# Mutating a helical minibinder against a LysR family regulator

The binder covers a mostly helical surface of a LysR family transcriptional regulator from Actinomycetes. Leucine, valine, alanine and threonine side chains lie there among charged residues and short stretches of loop. Every structure and binding outcome described here is a computed prediction, and none comes from an experiment.

Target sequence, possibly a single domain of the protein: MDLNLLKGLDALLEHRSVQDAAAQLGLTQPAVSRILARLRTATGDAILVRAGREMVPTGRALELRDEVRDLVARAESVLAPRRRPRSCDVVARVHRPLPRRVPVGGRADPRTDGG

Starting binder, a minibinder of 63 residues: SRKEELRGLKDRLQTLFARIRDAMLARAADRGEANSERTRRRMKAFQESSDSLLRQFDRAIDD

Folding the sequences together gives this model.
Amino acid sequence: MDLNLLKGLDALLEHRSVQDAAAQLGLTQPAVSRILARLRTATGDAILVRAGREMVPTGRALELRDEVRDLVARAESVLAPRRRPRSCDVVARVHRPLPRRVPVGGRADPRTDGG
Amino acid sequence: SRKEELRGLKDRLQTLFARIRDAMLARAADRGEANSERTRRRMKAFQESSDSLLRQFDRAIDD
């Protein structure tokens, strides 16, 4: 289960629709259909089943929904590059990782280490 | 902090994966397929995917 699969699972459970999940994720419907197929293989659960004209989450998928949603939201903020390059930032990339190790940074600022 | 968030997220992911694995096995047992080749493939694919994601968290924590 990689992060893209978890993001797909979250969108599919929220929208209950391959089309709407694709729109939210900025992906094509075939790409989201492939994500759903991979989720089914990875979990052994149908995730969404057809009920008339709509798709409905399975009971097991619903049990995971709140945890998946929260995990995806927090993982995206931490794993994905949050600092997208702006037009000038690439040039001004400072990296000061060498000079300090600022372990002290953790001391004068008890709960921040990245920011 | 970022590292604290990553460690917490990794722990929650491991718990989530255990819940999913239990649900997969329960479904297979309900269908009489607990020992089937299909169930073995699904459990293997799940384990490989979940291990891959946990390794991403480990790398990010070490960063």
């Amino acid at each position: 289960m990689d992060l893209n699969l978890l993001k797909g699972l979250d969108a599919l459970l929220e929208h209950r629709s391959v089309q709407d999940a694709a729109a939210q994720l900025g992906l094509t419907q075939p790409a989201v259909s492939r994500i759903l197929a991979r989720l089914r293989t990875a979990t052994g659960d149908a995730i969404l089943v057809r009920a008339g004209r709509e798709m409905v989450p399975t009971g097991r998928a619903l049990e995971l929904r709140d945890e998946v949603r929260d995990l995806v939201a927090r993982a995206e903020s931490v794993l994905a590059p949050r600092r997208r390059p702006r037009s000038c930032d690439v040039v001004a990339r400072v990296h000061r990782p060498l000079p300090r190790r600022v372990p002290v940074g953790g001391r004068a600022d008890p709960r921040t280490d990245g920011g | 902090s970022r590292k604290e968030e990553l460690r917490g997220l990794k722990d929650r992911l491991q718990t989530l994966f255990a819940r999913i694995r239990d649900a997969m096995l329960a479904r297979a047992a309900d269908r009489g397929e607990a020992n089937s080749e299909r169930t073995r493939r699904r459990m293997k694919a799940f384990q490989e995917s979940s291990d891959s994601l946990l390794r991403q968290f480990d790398r990010a924590i070490d960063d």

Each round mutates the parent, meaning the best design so far, and compares the variant with it. All mutations are in the binder, in either its first or its second helix.

## Round 1: R2K and R42T

With R2K in the first helix and R42T in the second, the variant ranks lower than the starting design. The first mutation keeps a positive charge and the second removes one. Neither design can be placed reliably on the target, so contacts offer no explanation, and the parent stays.

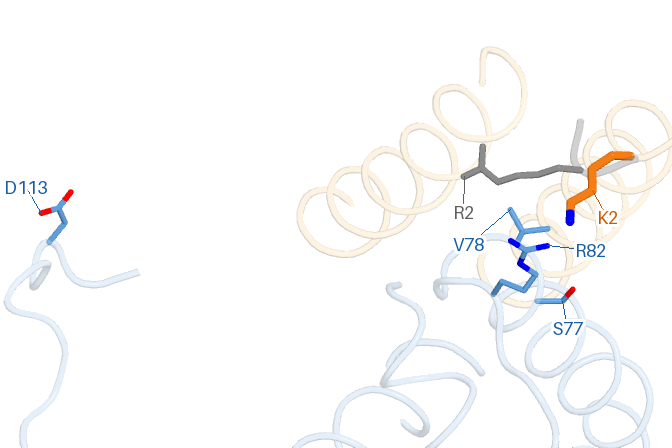
R2K near target Ser77, Val78 and Arg82, with the old side chain in gray, the new one in orange and target residues in blue. In every panel, a dashed line is a polar contact in that particular model; the text goes by what most predictions agree on, which may be fewer bonds.

## Round 2: L13R and L16V

L13R and L16V, both in the first helix, are predicted to be damaging. One leucine becomes charged and the other becomes smaller and branched near the backbone. This could cost nonpolar surface or helix stability, but the binding mode is uncertain before and after. Both mutations are dropped.

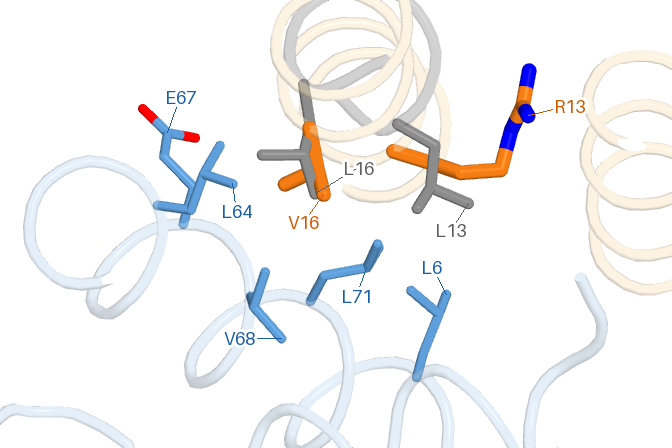
L13R and L16V with target Leu6, Leu64, Glu67, Val68 and Leu71.

## Round 3: L9V and F46H

Computed binding goes up with L9V and F46H, and the binder now adopts a well-defined position. Val9, in the first helix, rests against target Arg74 and Ala75. His46, in the second, makes a hydrogen bond to the backbone of target Ala42, which the phenylalanine side chain could not do. Either mutation may be responsible, and both enter the new parent.

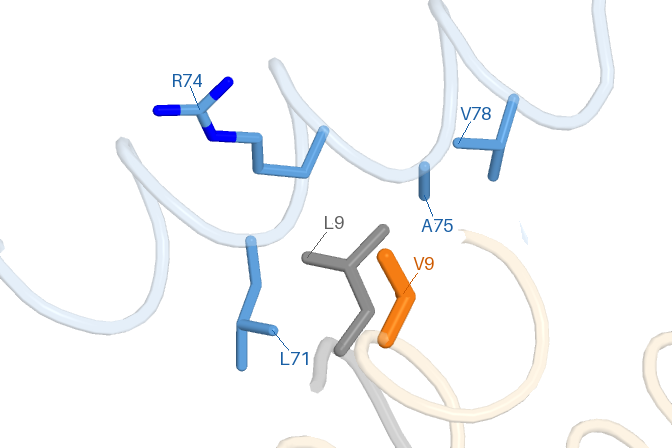
L9V with target Leu71, Arg74, Ala75 and Val78.

## Round 4: V9F and A23P

The first-helix pair V9F and A23P gives a predicted loss. In the parent, Val9 meets target Arg74 and Ala75, and Ala23 lies against target Arg60. The variant has no dependable placement. Phenylalanine may be too bulky here, or proline may disrupt the helix, and neither is kept.

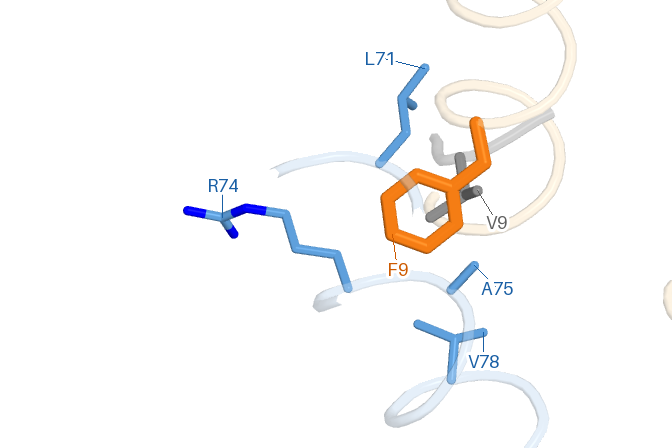
V9F with target Leu71, Arg74, Ala75 and Val78.

## Round 5: E5R and A45T

E5R and A45T are predicted to be tolerated, leaving the ranking about level. Binder residue 5 leans on target Val78 with either charge, probably through the nonpolar stem of its side chain. In the second helix, Thr45 sits against target Thr41, which alanine only grazed. The parent is retained.

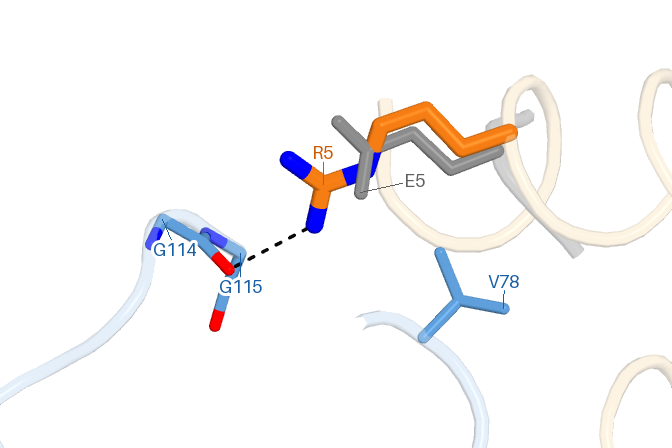
E5R with target Val78, Gly114 and Gly115.

## Round 6: L53K

L53K is predicted to destabilize the complex severely. The parent's Leu53, in the second helix, lies against target Asp2, and with lysine the binder no longer settles in a clear position. Although lysine might seem a good partner for aspartate, the neighboring target residues Met1, Leu3 and Leu6 are nonpolar and may suit a charge poorly. Leucine stays for the next round.

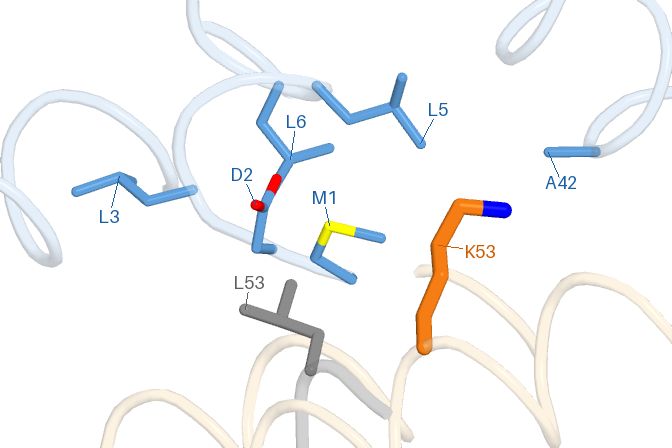
L53K with target Met1, Asp2, Leu3, Leu5, Leu6 and Ala42.

## Round 7: R12A and M24L

Computed binding hardly moves with R12A and M24L in the first helix. Ala12 still touches target Leu71, giving up both the arginine's salt bridge to target Asp70 and its closeness to the like-charged Arg74. These effects may offset each other. Leu24 adds target Gly44 to the Thr43 contact made by methionine, while binder Arg27 comes near the positive target Arg60. The parent is unchanged.

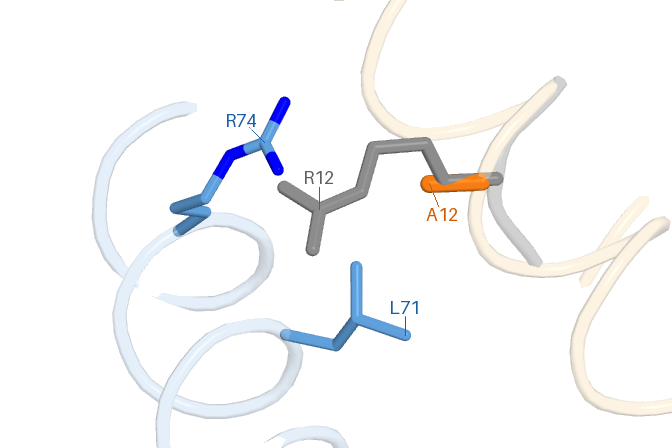
R12A with target Leu71 and Arg74, with the old binder laid onto the new pose.

## Round 8: R2Q and S52K

R2Q and S52K bring a large predicted loss, and the binding mode becomes uncertain. The parent's Arg2 makes a hydrogen bond to the backbone of target Val78, despite sitting near target Arg82. Ser52, in the second helix, has no consistent partner. Losing the hydrogen bond or adding a long, charged side chain could each contribute, and both mutations are discarded.

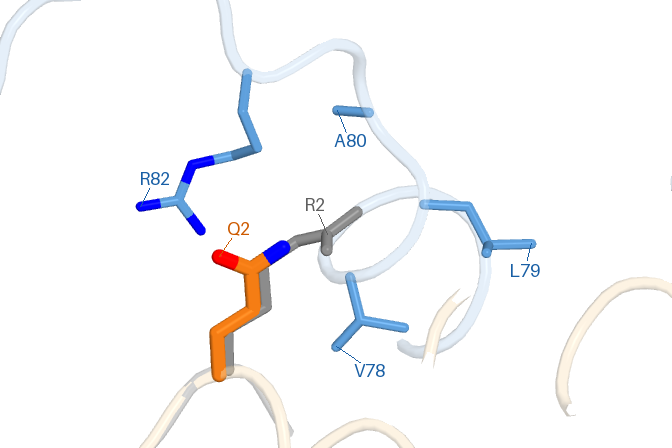
R2Q with target Val78, Leu79, Ala80 and Arg82, with the variant laid onto the earlier design's pose.

## Round 9: L16I and R42D

The variant carrying L16I and R42D ranks lower and is set aside. Binder Leu16 had contacted target Leu71, and Arg42 had only brushed target Thr41, but the variant cannot be positioned with confidence. Isoleucine, like the valine of round 2, branches near the backbone and may fit less well. The accompanying charge reversal is an equally possible cause.

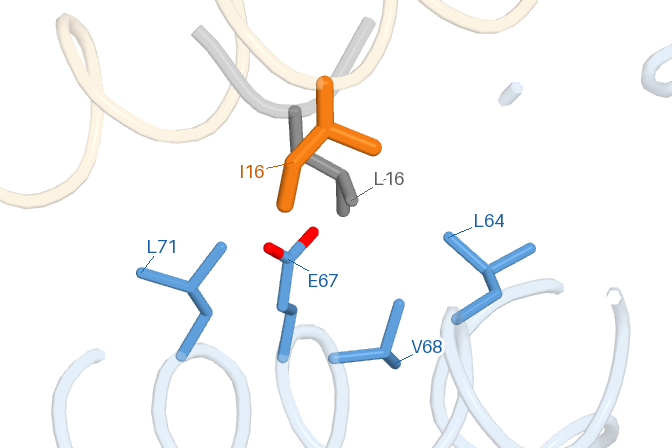
L16I with target Leu64, Glu67, Val68 and Leu71.

## Round 10: L6K and F57Y

Computed binding goes down sharply with L6K and F57Y, so neither is carried forward. In the parent, Leu6 of the first helix covers target Val78, and Phe57 of the second covers target Ala75 and Leu79. Both mutations put polar groups against this nonpolar patch. The cost of burying them may explain why the variant lacks a settled position.

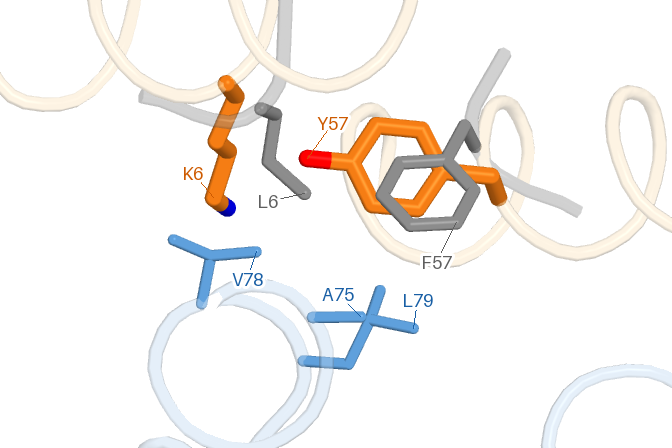
L6K and F57Y with target Ala75, Val78 and Leu79, with the variant laid onto the earlier design's pose.

## Round 11: R12K and M24Y

R12K and M24Y are predicted to destabilize the complex. The parent's Arg12 contacts with target Asp70 and Leu71, and its Met24 contact with Thr43, give way to an uncertain placement. Because alanine was tolerated at position 12 in round 7, the bulky tyrosine is the likelier cause, though it is not tested alone. The parent stands.

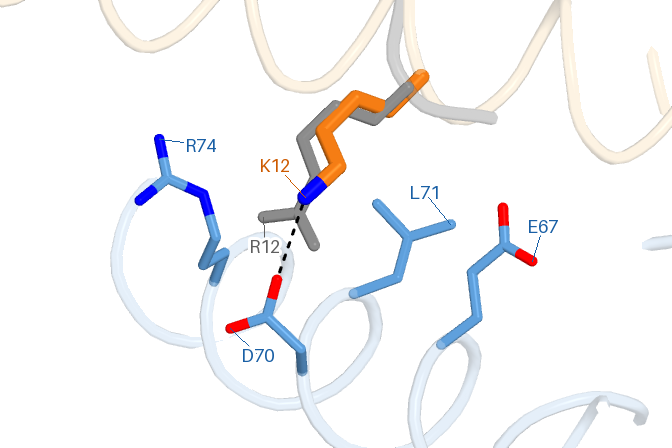
R12K with target Glu67, Asp70, Leu71 and Arg74.

## Round 12: R12M

On its own, R12M ranks about the same as the parent. Methionine replaces the salt bridge and the nearby repulsion with packing against target Asp70, Leu71 and Arg74, and binder Leu16 gains a contact with target Val68. The salt bridge thus appears dispensable, but with no predicted gain, Arg12 remains.

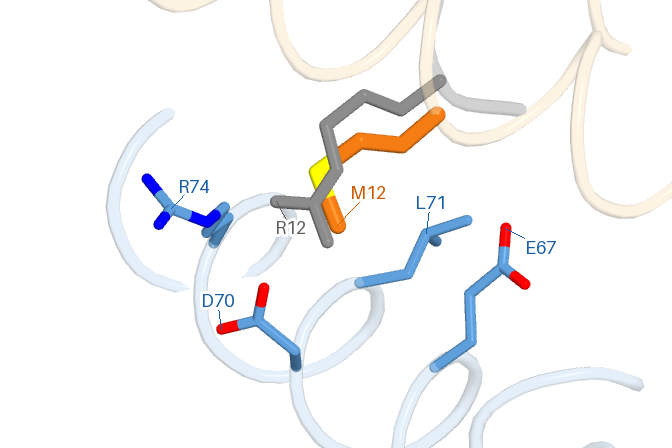
R12M with target Glu67, Asp70, Leu71 and Arg74.

## Round 13: L16F

L16F is predicted to be advantageous. Leucine reached only target Leu71, whereas phenylalanine spreads across Leu64, Glu67, Val68 and Leu71 on successive turns of the target helix. Its broad ring probably covers nonpolar surface that the smaller side chains leave open. The mutation is made alone, so the credit belongs to Phe16, which joins the parent.

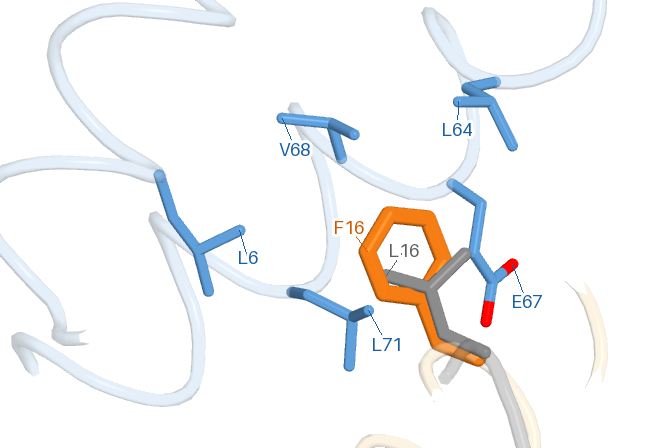
L16F with target Leu6, Leu64, Glu67, Val68 and Leu71.

## Round 14: R42S and A45V

The second-helix mutations R42S and A45V yield a predicted gain. Binder residue 42 stays at the margin, skimming target Gly44 as arginine and Thr41 as serine. Ala45 has no persistent contact in this parent, while Val45 nestles against target Thr41 and Ala42. That added nonpolar packing is a plausible cause, although the serine may also help. Both are adopted.

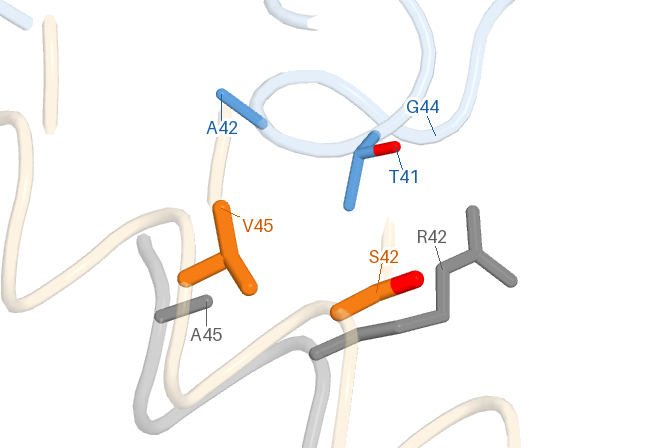
R42S and A45V with target Thr41, Ala42 and Gly44.

## Round 15: I20F and R27A

With I20F and R27A in the first helix, the design ranks far lower. Phe20 keeps the isoleucine's contact with target Thr43 and adds Leu64, and Ala27 removes a positive charge near target Arg60. Elsewhere, however, binder Arg19 moves away from Arg60 and loses a backbone hydrogen bond to it, while binder Leu53 leaves target Leu6. The larger ring may shift the binder enough to outweigh the local benefits, though R27A could share the blame. Neither is kept.

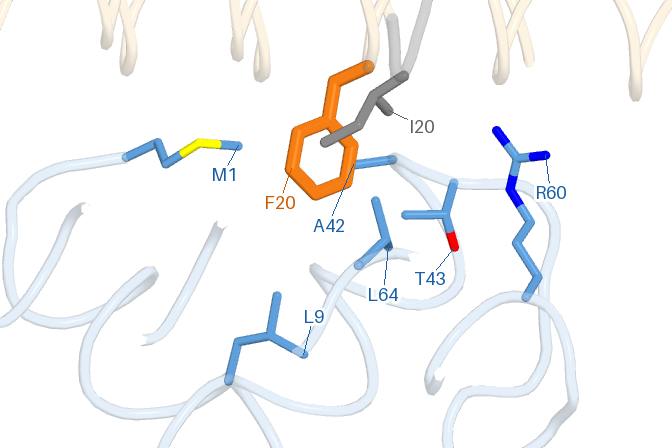
I20F with target Met1, Leu9, Ala42, Thr43, Arg60 and Leu64.

## Round 16: R2Y and L53A

R2Y and L53A are predicted to stabilize the complex. Tyr2 preserves the hydrogen bond to the backbone of target Val78 and adds packing against Val78 and Arg82. Ala53 touches only target Asp2, where leucine also reached Met1, Leu3 and Leu6. Binder Phe17 now meets target Leu6 and Phe57 meets Leu3, while Arg19 loses its backbone hydrogen bond and like-charge approach to target Arg60.

The small, uncharged alanine may let these rings settle closer, without the charge introduced in round 6. Its effect cannot be separated from the tyrosine's, and both pass into the parent.

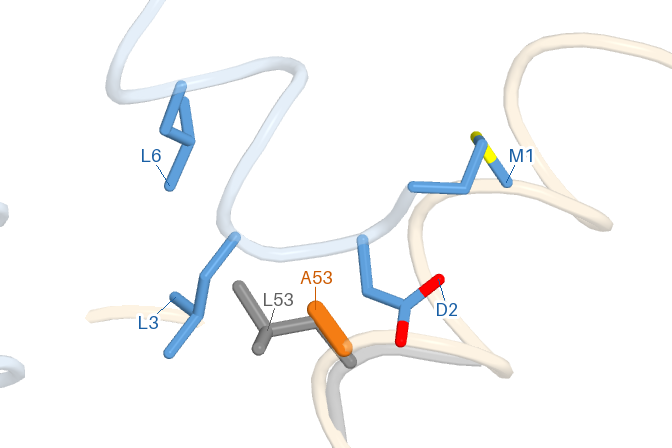
L53A with target Met1, Asp2, Leu3 and Leu6.

## Round 17: I20M and M24L

Computed binding goes down with I20M and M24L. Met20 contacts target Thr43 as isoleucine did, but Leu24 only skims the Ala42, Thr43 and Gly44 stretch that Met24 lay firmly against. Shorter reach may matter in this parent. However, M24L was tolerated in round 7, so I20M may also be responsible. Both are dropped.

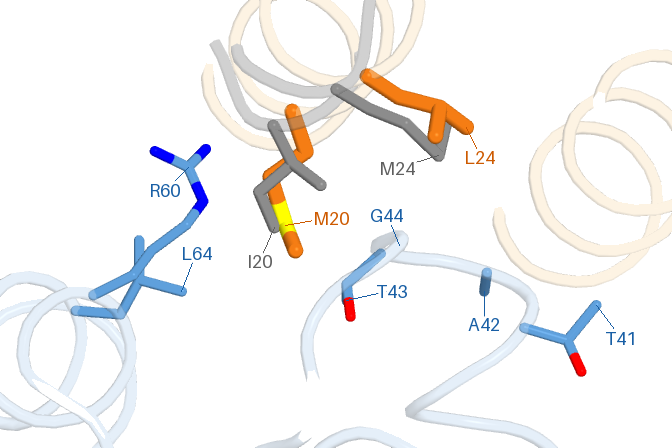
I20M and M24L with target Thr41, Ala42, Thr43, Gly44, Arg60 and Leu64.

## The final design

The best design is the round 16 variant, which carries R2Y, L9V, L16F, R42S, A45V, F46H and L53A. It ranks far above the start, and its interface is predicted with confidence.

Final binder: SYKEELRGVKDRLQTFFARIRDAMLARAADRGEANSERTRRSMKVHQESSDSALRQFDRAIDD

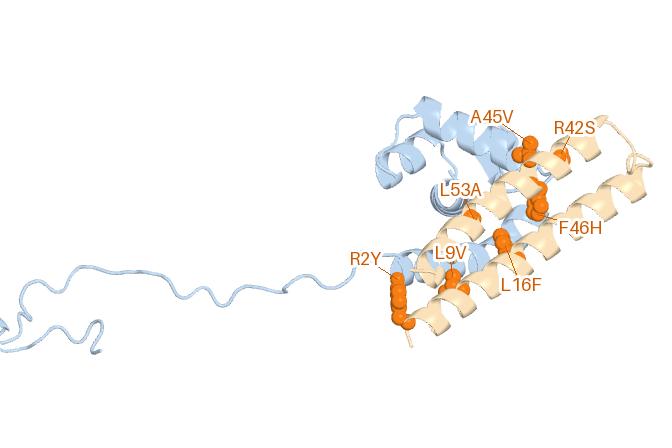
The whole final complex, with the target in pale blue, the binder in pale orange and side chains that differ from the start as orange spheres.

## What the predictions favor on this target

The predictions favor nonpolar coverage of the target helix from Leu64 to Leu79. The clearest evidence is for an aromatic ring at binder position 16. Binder Leu13 covers target Leu71, while Leu6, a compact Val9 and Phe57 gather around Val78. Tyr2 combines ring packing with a backbone hydrogen bond at that end.

Around target Thr41 to Gly44, the favored design uses moderately sized nonpolar side chains, Ile20, Met24 and Val45, with Arg27, Ser42 and His46 hydrogen bonding to the target backbone. Near the target's N-terminus, it places a small, uncharged Ala53 alongside the rings of Phe17 and Phe57.

Binder Glu5, Arg12, Arg19 and Glu48 form modelled salt bridges with target Arg74, Asp70, Glu67 and Arg38, respectively, although positions 5 and 12 tolerate other side chains.

The clearest thing to avoid is lysine at binder position 53. Evidence from paired mutations also argues, less firmly, against charged or polar groups at 6, 13 and 57, valine or isoleucine at 16, aromatic bulk at 9, 20 and 24, and proline within the first helix.